A binder for this site on a Type II toxin-antitoxin system RelE/ParE family toxin, from Hyphomicrobiales, faces a mixed chemical problem. Aromatic and aliphatic side chains lie among charged and polar ones, across helices and a strand edge. Covering the oily groups can also strip water from their polar neighbors, which then need new partners.

Target sequence: MKLRFTPRAVESIAAIADYIRLHNPAAAQRVRAAIYASLQDIVLFPNVGRPQRTKGVRKFVTPRYSYLIYYTVDDAANEIVILSVRHPAQEREHDDA

Starting nanobody: QVQLVESGGGLVQAGGSLRLSCAASGSTHSITTMGWYRQAPGKQRELVAAIDTDGFILYGDFVKGRFTISRGNAKNTVYLQMNSLSVEDTAVYYCNALSITPSFRGAVYWGQGTQVTVSS

The two are predicted to dock like this:
Amino acid sequence: MKLRFTPRAVESIAAIADYIRLHNPAAAQRVRAAIYASLQDIVLFPNVGRPQRTKGVRKFVTPRYSYLIYYTVDDAANEIVILSVRHPAQEREHDDA
Amino acid sequence: QVQLVESGGGLVQAGGSLRLSCAASGSTHSITTMGWYRQAPGKQRELVAAIDTDGFILYGDFVKGRFTISRGNAKNTVYLQMNSLSVEDTAVYYCNALSITPSFRGAVYWGQGTQVTVSS
């Protein structure tokens, strides 16, 4: 199964990486590993994330560091589409849909 | 594309050991993580161990120090040393690889799986 990242997802991941590099560079590898492990779990179990108000959107919370991964499953393309990744302290009320 | 070939499975008595190997070939430059999952009959596939390009390692909770993942010198091969095996470890063991390019395109690749059978 393939993974695709929207431009917004790329921007959100870059923002997280920049924040970590500035404030706790030792944590950067651990957070990346946690996010990558969660991507593998989502590919194995596409419905693992909690459904959101926006139709088709699911939220997965990483087991460590509690990062929020928003995604959709495109069954026709056999892809997981990553919409955004957010730090729990940056949790927002607004949907990206 | 990435191809994964597992080896080292087989029949072993409880308390015994096995070493699994997985070799990756093809477009391996974008591999960020390699690892092992297992699936027993009637159960969901579950993480056994994973290792990333920086050497950070994750183990499944059931491993409890019995298994060790390691990487070969060329970094395209991973090994799973399994010690103190019990009947509950009987499963098909799958090598996997996560690939993510600098342009943020990715895929998860799976090997064919290798059977591990632990007899009492």

Residues are numbered sequentially along each chain, not by an antibody scheme. All structures and changes in binding were predicted, not measured.

At the start, the binder's CDR3 loop lay against the target strand carrying Leu3 and Phe5 and reached the target's helical Tyr36, Gln40 and Val43. CDR2 formed salt bridges with target Arg32, and framework residues covered target Leu44 and Phe45. Each trial modified the best design so far, called the baseline.

## Trial 1: T32K and F56T

The binder's Thr32, in CDR1, only grazed target Tyr36, while Phe56, in CDR2, rested on target Ala33. Predicted affinity rose sharply, and both changes entered the baseline.

Lys32 packed against target Tyr36, and Thr56 against target Gln29, Arg30 and Ala33. Elsewhere, binder Tyr37 gained a hydrogen bond to target Asp41, and binder Arg105 a salt bridge to target Glu79. Lysine's hydrocarbon stem may have covered the ring, and the smaller threonine may have let CDR2 settle, but neither change was tested alone.

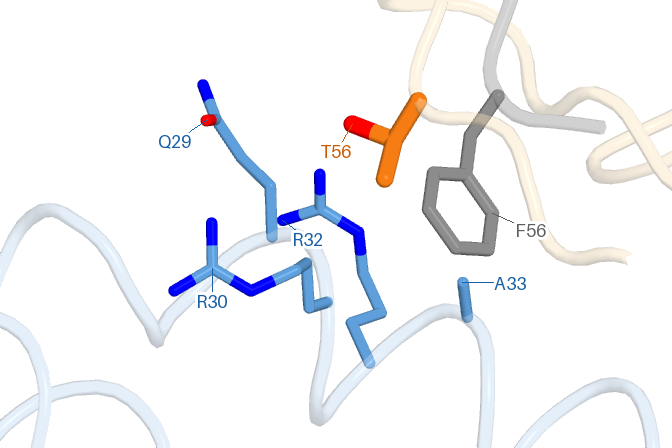
F56T beside target Gln29, Arg30, Arg32 and Ala33, with the old side chain gray, the new one orange and target residues blue. Throughout, dashed lines are the polar contacts of just the one model drawn; the description keeps to bonds found in a majority of the models.

## Trial 2: L58E and F104Y

Leu58 in CDR2 touched target Ala33. Phe104 in CDR3 lay against target Phe5 and Val10 and shared a backbone hydrogen bond with Phe5. The variant scored far below the baseline and was dropped.

Tyr104 kept those contacts, whereas Glu58 merely brushed target Arg30, Ala33, Ala34 and Arg64. Trading nonpolar packing for a charge without a salt bridge probably hurt, though the added tyrosine hydroxyl may have too.

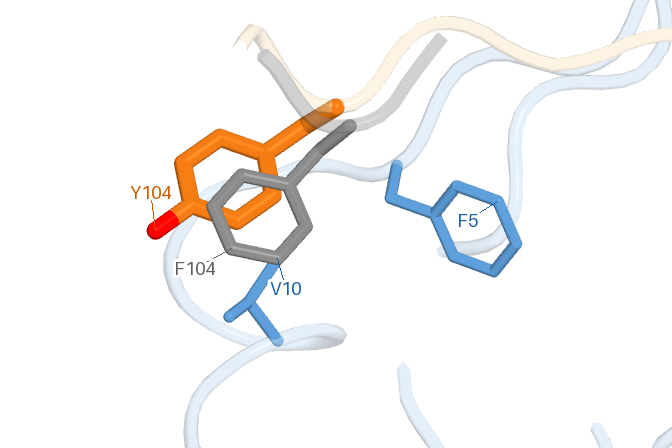
F104Y with target Phe5 and Val10.

## Trial 3: K32R and F104G

These changes replaced the binder's lysine on target Tyr36 and its aromatic ring on target Phe5 and Val10. They were predicted to diminish binding greatly, so the baseline stood.

No reliable bound structure emerged. Glycine would leave a hydrophobic patch uncovered and loosen the loop, although arginine's share is unknown.

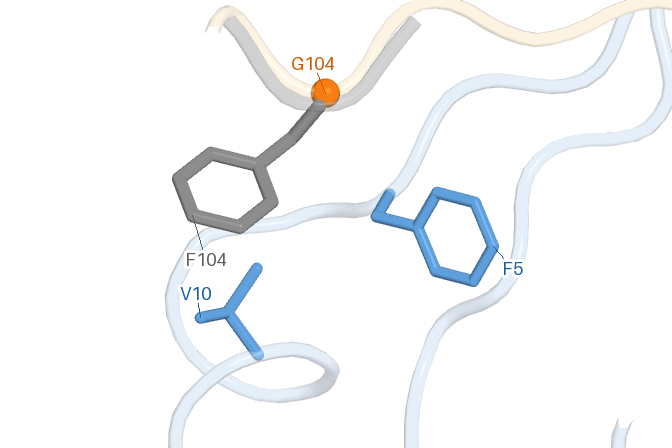
F104G with target Phe5 and Val10.

## Trial 4: K32F and V108N

Binder Lys32 leaned on target Tyr36, and Val108 in CDR3 on target Gln40 and Val43. Predicted affinity fell steeply, and neither change was kept.

The variant could not be placed with confidence. Asparagine's polar amide would plausibly be a poor neighbor for target Val43, but the bulky phenylalanine could also have interfered.

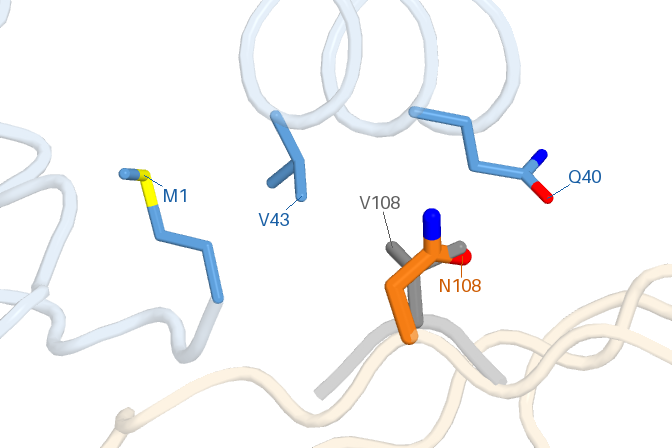
V108N laid onto the baseline's pose, with target Met1, Gln40 and Val43.

## Trial 5: L58N and L98K

The binder's Leu58 contacted target Ala33, and its CDR3 Leu98 sat against target Tyr36 and Gln40. This pair scored far below the baseline, which stayed in place.

How the variant would sit was uncertain. Both changes put polar groups where leucines had packed, and burying lysine's charge may have been especially costly.

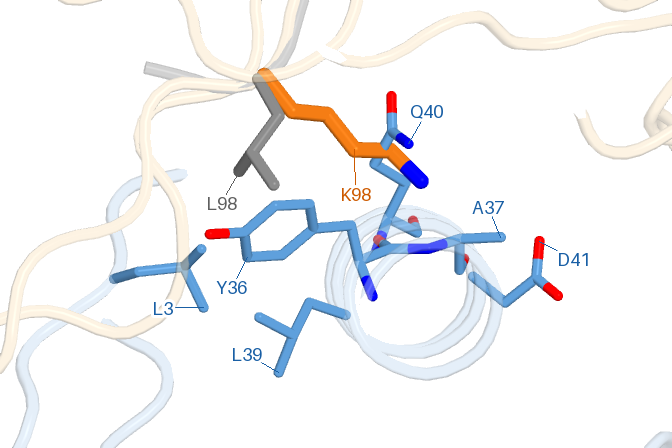
L98K laid onto the baseline's pose, with target Leu3, Tyr36, Ala37, Leu39, Gln40 and Asp41.

## Trial 6: A97G and I100D

Within CDR3, Ala97 lightly touched target Gln40, while Ile100 spanned target Phe5 and Tyr36. A large fall in predicted affinity ruled the pair out.

There was no dependable pose to inspect. Aspartate between two aromatic rings would probably lose water without compensation, and glycine may have made the loop's base too flexible.

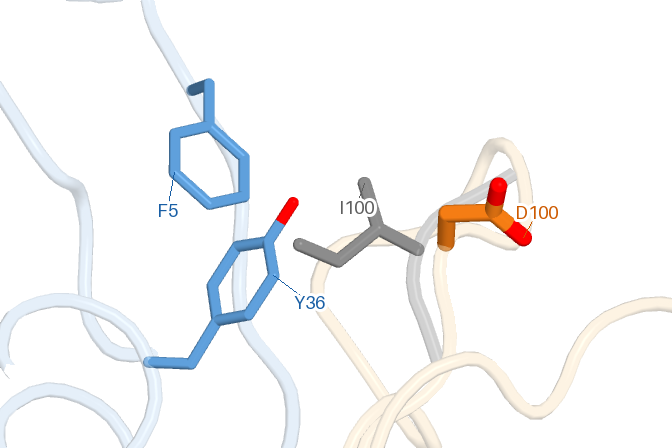
I100D laid onto the baseline's pose, with target Phe5 and Tyr36.

## Trial 7: L98R

Only binder Leu98, which lay against target Tyr36 and Gln40, was changed. Arginine was predicted to diminish binding severely, so leucine stayed.

Although the bound arrangement was unresolved, the loss belonged to this one change. Consistent with the lysine variant, a long, charged side chain seemed ill suited to this spot.

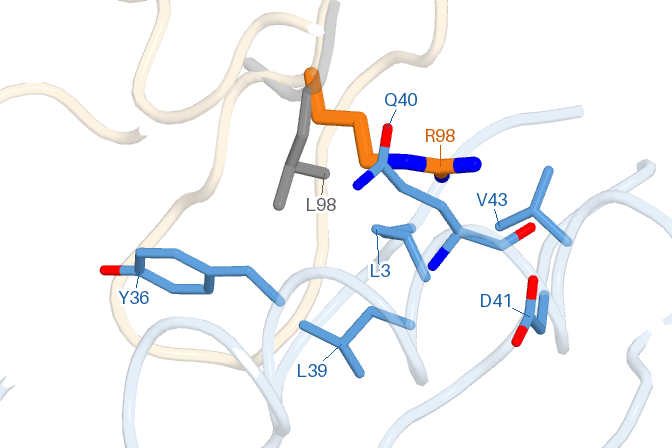
L98R laid onto the baseline's pose, with target Leu3, Tyr36, Leu39, Gln40, Asp41 and Val43.

## Trial 8: V108S

Binder Val108 packed against target Gln40 and Val43. With serine there, the design scored far below the baseline and was set aside.

Ser108 formed a hydrogen bond to target Gln40 but lost valine's packing. The new bond apparently could not repay the lost nonpolar contact, a reading that also fits the earlier asparagine variant.

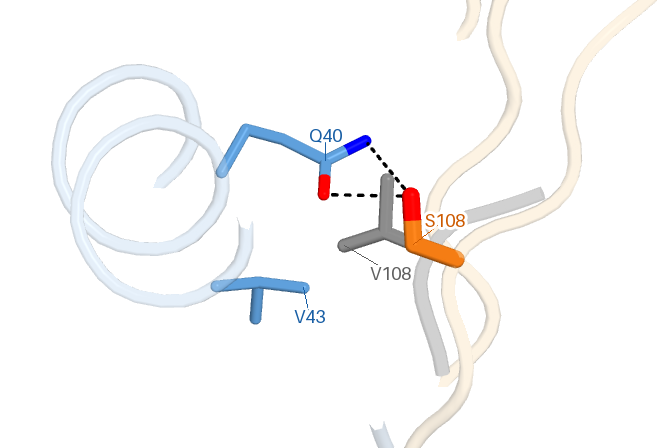
V108S with target Gln40 and Val43.

## Trial 9: N96A and F104G

In CDR3, Asn96 was hydrogen-bonded to target Gln40, and Phe104 covered target Phe5 and Val10. Predicted affinity fell a long way, leaving the baseline unchanged.

Ala96 made no lasting contact. Gly104 kept the backbone bond to target Phe5 but none of the packing. Either loss could explain the result, and the surviving backbone bond was evidently not enough.

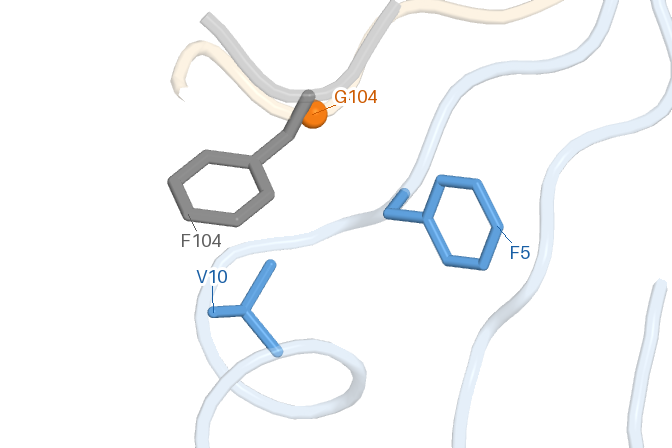
F104G beside target Phe5 and Val10.

## Trial 10: N96R and R105L

Binder Asn96 bonded to target Gln40. Arg105 in CDR3 paired with target Glu79 and lay against target Arg4 despite their like charges. The changes were predicted to diminish binding heavily and were discarded.

No trustworthy pose resulted. Leucine would relieve the repulsion but forfeit the salt bridge, while arginine may have been too long to replace asparagine.

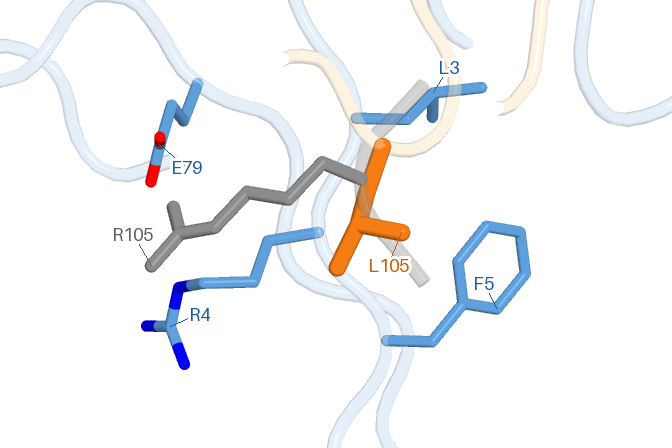
R105L laid onto the baseline's pose, with target Leu3, Arg4, Phe5 and Glu79.

## Trial 11: K32V and I57T

Binder Lys32 rested on target Tyr36, whereas Ile57 in CDR2 had no consistent target contact. Predicted affinity rose, and this variant became the baseline.

Val32 still met target Tyr36, now joined by binder Thr33. Thr57 made no steady contact, and binder Thr56 lost its packing on target Arg30. Compact valine may have let CDR1 fit the ring more closely, though an indirect effect of I57T remained possible.

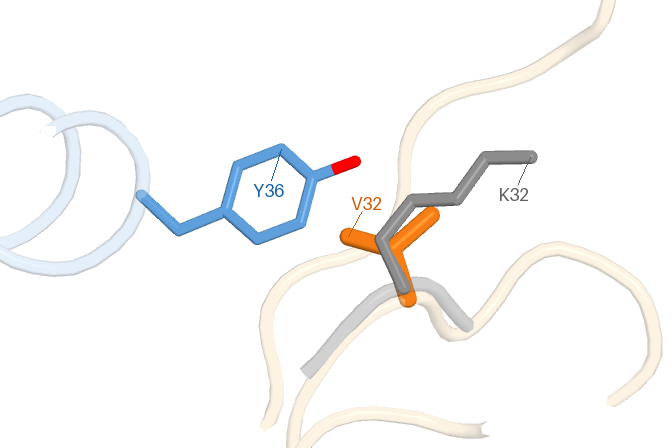
K32V with target Tyr36.

## Trial 12: H29S

His29 in CDR1 had no stable contact with the target. Predicted affinity was essentially unchanged, and the baseline kept histidine.

Serine made no stable contact either, suggesting that this position contributed little to the interface.

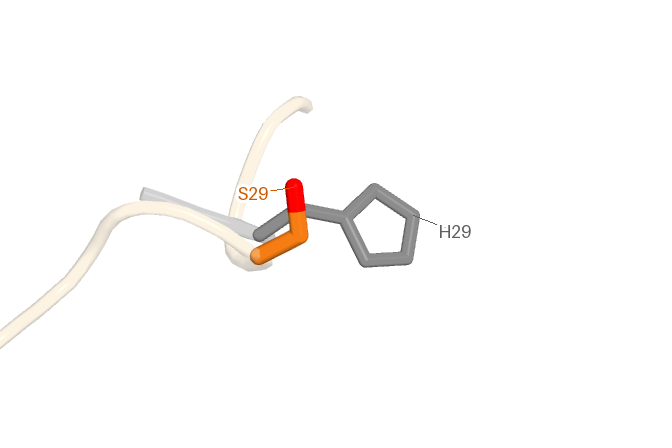
H29S, with no target residue close enough to be drawn.

## Trial 13: D54Q and I100L

Asp54 in CDR2 formed a salt bridge with target Arg32, and binder Ile100 touched target Phe5 and Tyr36. Scoring far below the baseline, the variant went no further.

Gln54 only skimmed target Arg32. Leu100 still reached both rings, but binder Phe104 stopped packing on target Phe5. The lost charge pair was a likely cause, and leucine's different branching may have disturbed its neighbor.

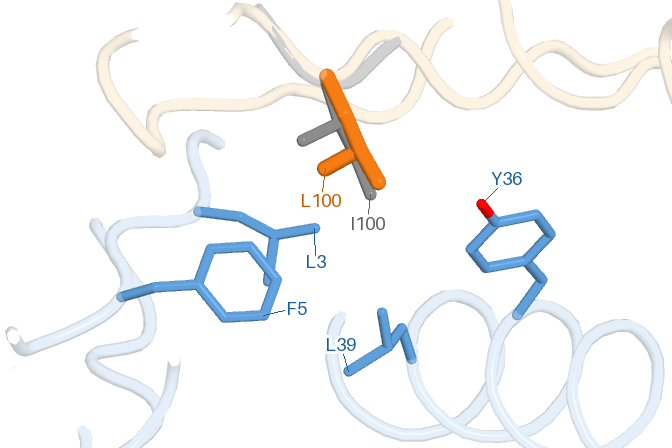
I100L with target Leu3, Phe5, Tyr36 and Leu39.

## Trial 14: D54R and L58I

The binder's Asp54 paired with target Arg32, and its Leu58 met target Ala33. Predicted affinity fell sharply, and the baseline held.

Arg54 put a positive charge near target Arg32. Ile58 packed against target Ala33 and Ala34, while binder Thr33 lost its packing on target Tyr36. Turning attraction into repulsion probably dominated, although the changes were not separated.

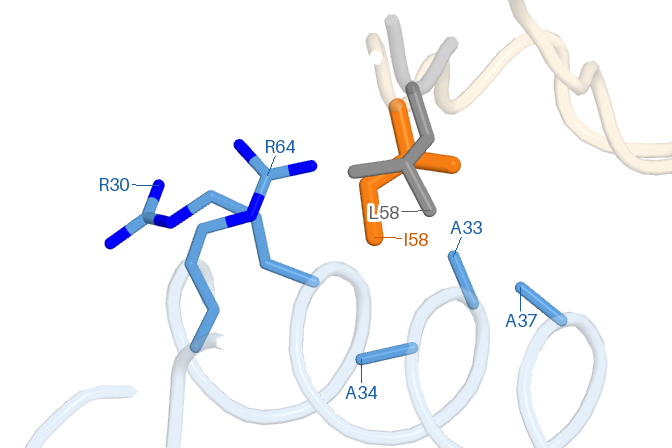
L58I with target Arg30, Ala33, Ala34, Ala37 and Arg64.

## Trial 15: T33L

Thr33 in CDR1 lay against target Tyr36. Leucine was predicted to boost binding and was carried into the baseline.

Leu33 reached target Ala37 as well as Tyr36. Binder Tyr37 gained a hydrogen bond to target Gln40, and binder Thr56 gained packing on target Arg30 and Ala33. The larger nonpolar side chain likely filled space along the helix and helped seat nearby residues.

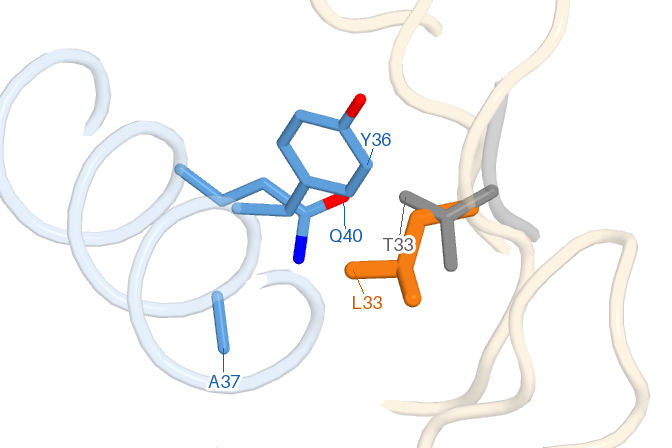
T33L with target Tyr36, Ala37 and Gln40.

## Trial 16: I100F and G106A

In CDR3, Ile100 contacted target Phe5 and Tyr36, and Gly106 shared a backbone hydrogen bond with target Leu3. The variant scored far below the baseline and was not adopted.

Those contacts survived, and Ala106 added packing on target Leu3. Target Gln40 gained a hydrogen bond with the backbone of binder Leu98 but lost the one with binder Tyr37. The contacts did not explain so large a fall, though crowding was possible.

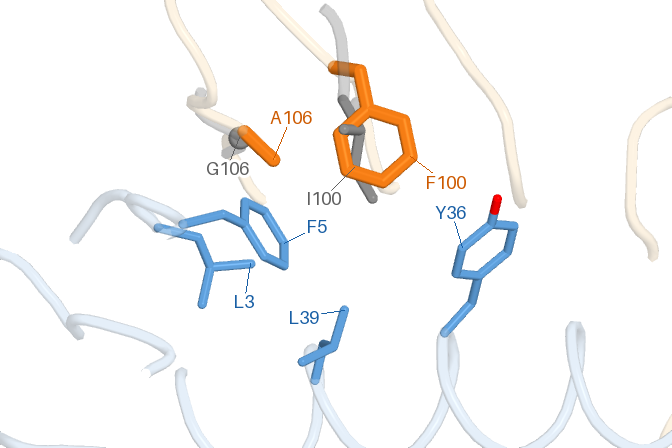
I100F and G106A with target Leu3, Phe5, Tyr36 and Leu39.

## The final design

The best design came from trial 15 and scored far above the start. Its net changes were T32V, T33L, F56T and I57T.

Final sequence: QVQLVESGGGLVQAGGSLRLSCAASGSTHSIVLMGWYRQAPGKQRELVAAIDTDGTTLYGDFVKGRFTISRGNAKNTVYLQMNSLSVEDTAVYYCNALSITPSFRGAVYWGQGTQVTVSS

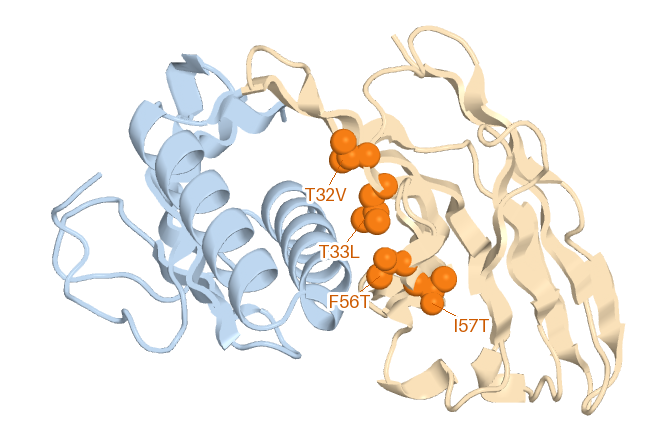
The final complex, with the target pale blue, the binder pale orange and side chains that differ from the start as orange spheres.

The predictions favored a binder with a closely fitted nonpolar center: Leu98, Ile100, Phe104 and Val108 against target Phe5, Val10, Tyr36 and Val43. In CDR1, Val32 and Leu33 extended this cover over target Tyr36 and Ala37, while CDR2 placed a small Thr56 and a nonpolar Leu58 on target Ala33.

Around that center, they favored matched polar partners: binder Asp52 and Asp54 for target Arg32, binder Asn96 and Tyr37 for target Gln40, and binder Arg105 for target Glu79. The backbones of binder Phe104 and Gly106 paired with the target's strand edge.

Single changes argued against arginine at binder position 98 and serine at 108. Paired changes argued, less conclusively, against losing the acid at 54, removing the ring at 104, or altering the shape or charge at 100. An added hydrogen bond or contact did not by itself ensure higher predicted affinity.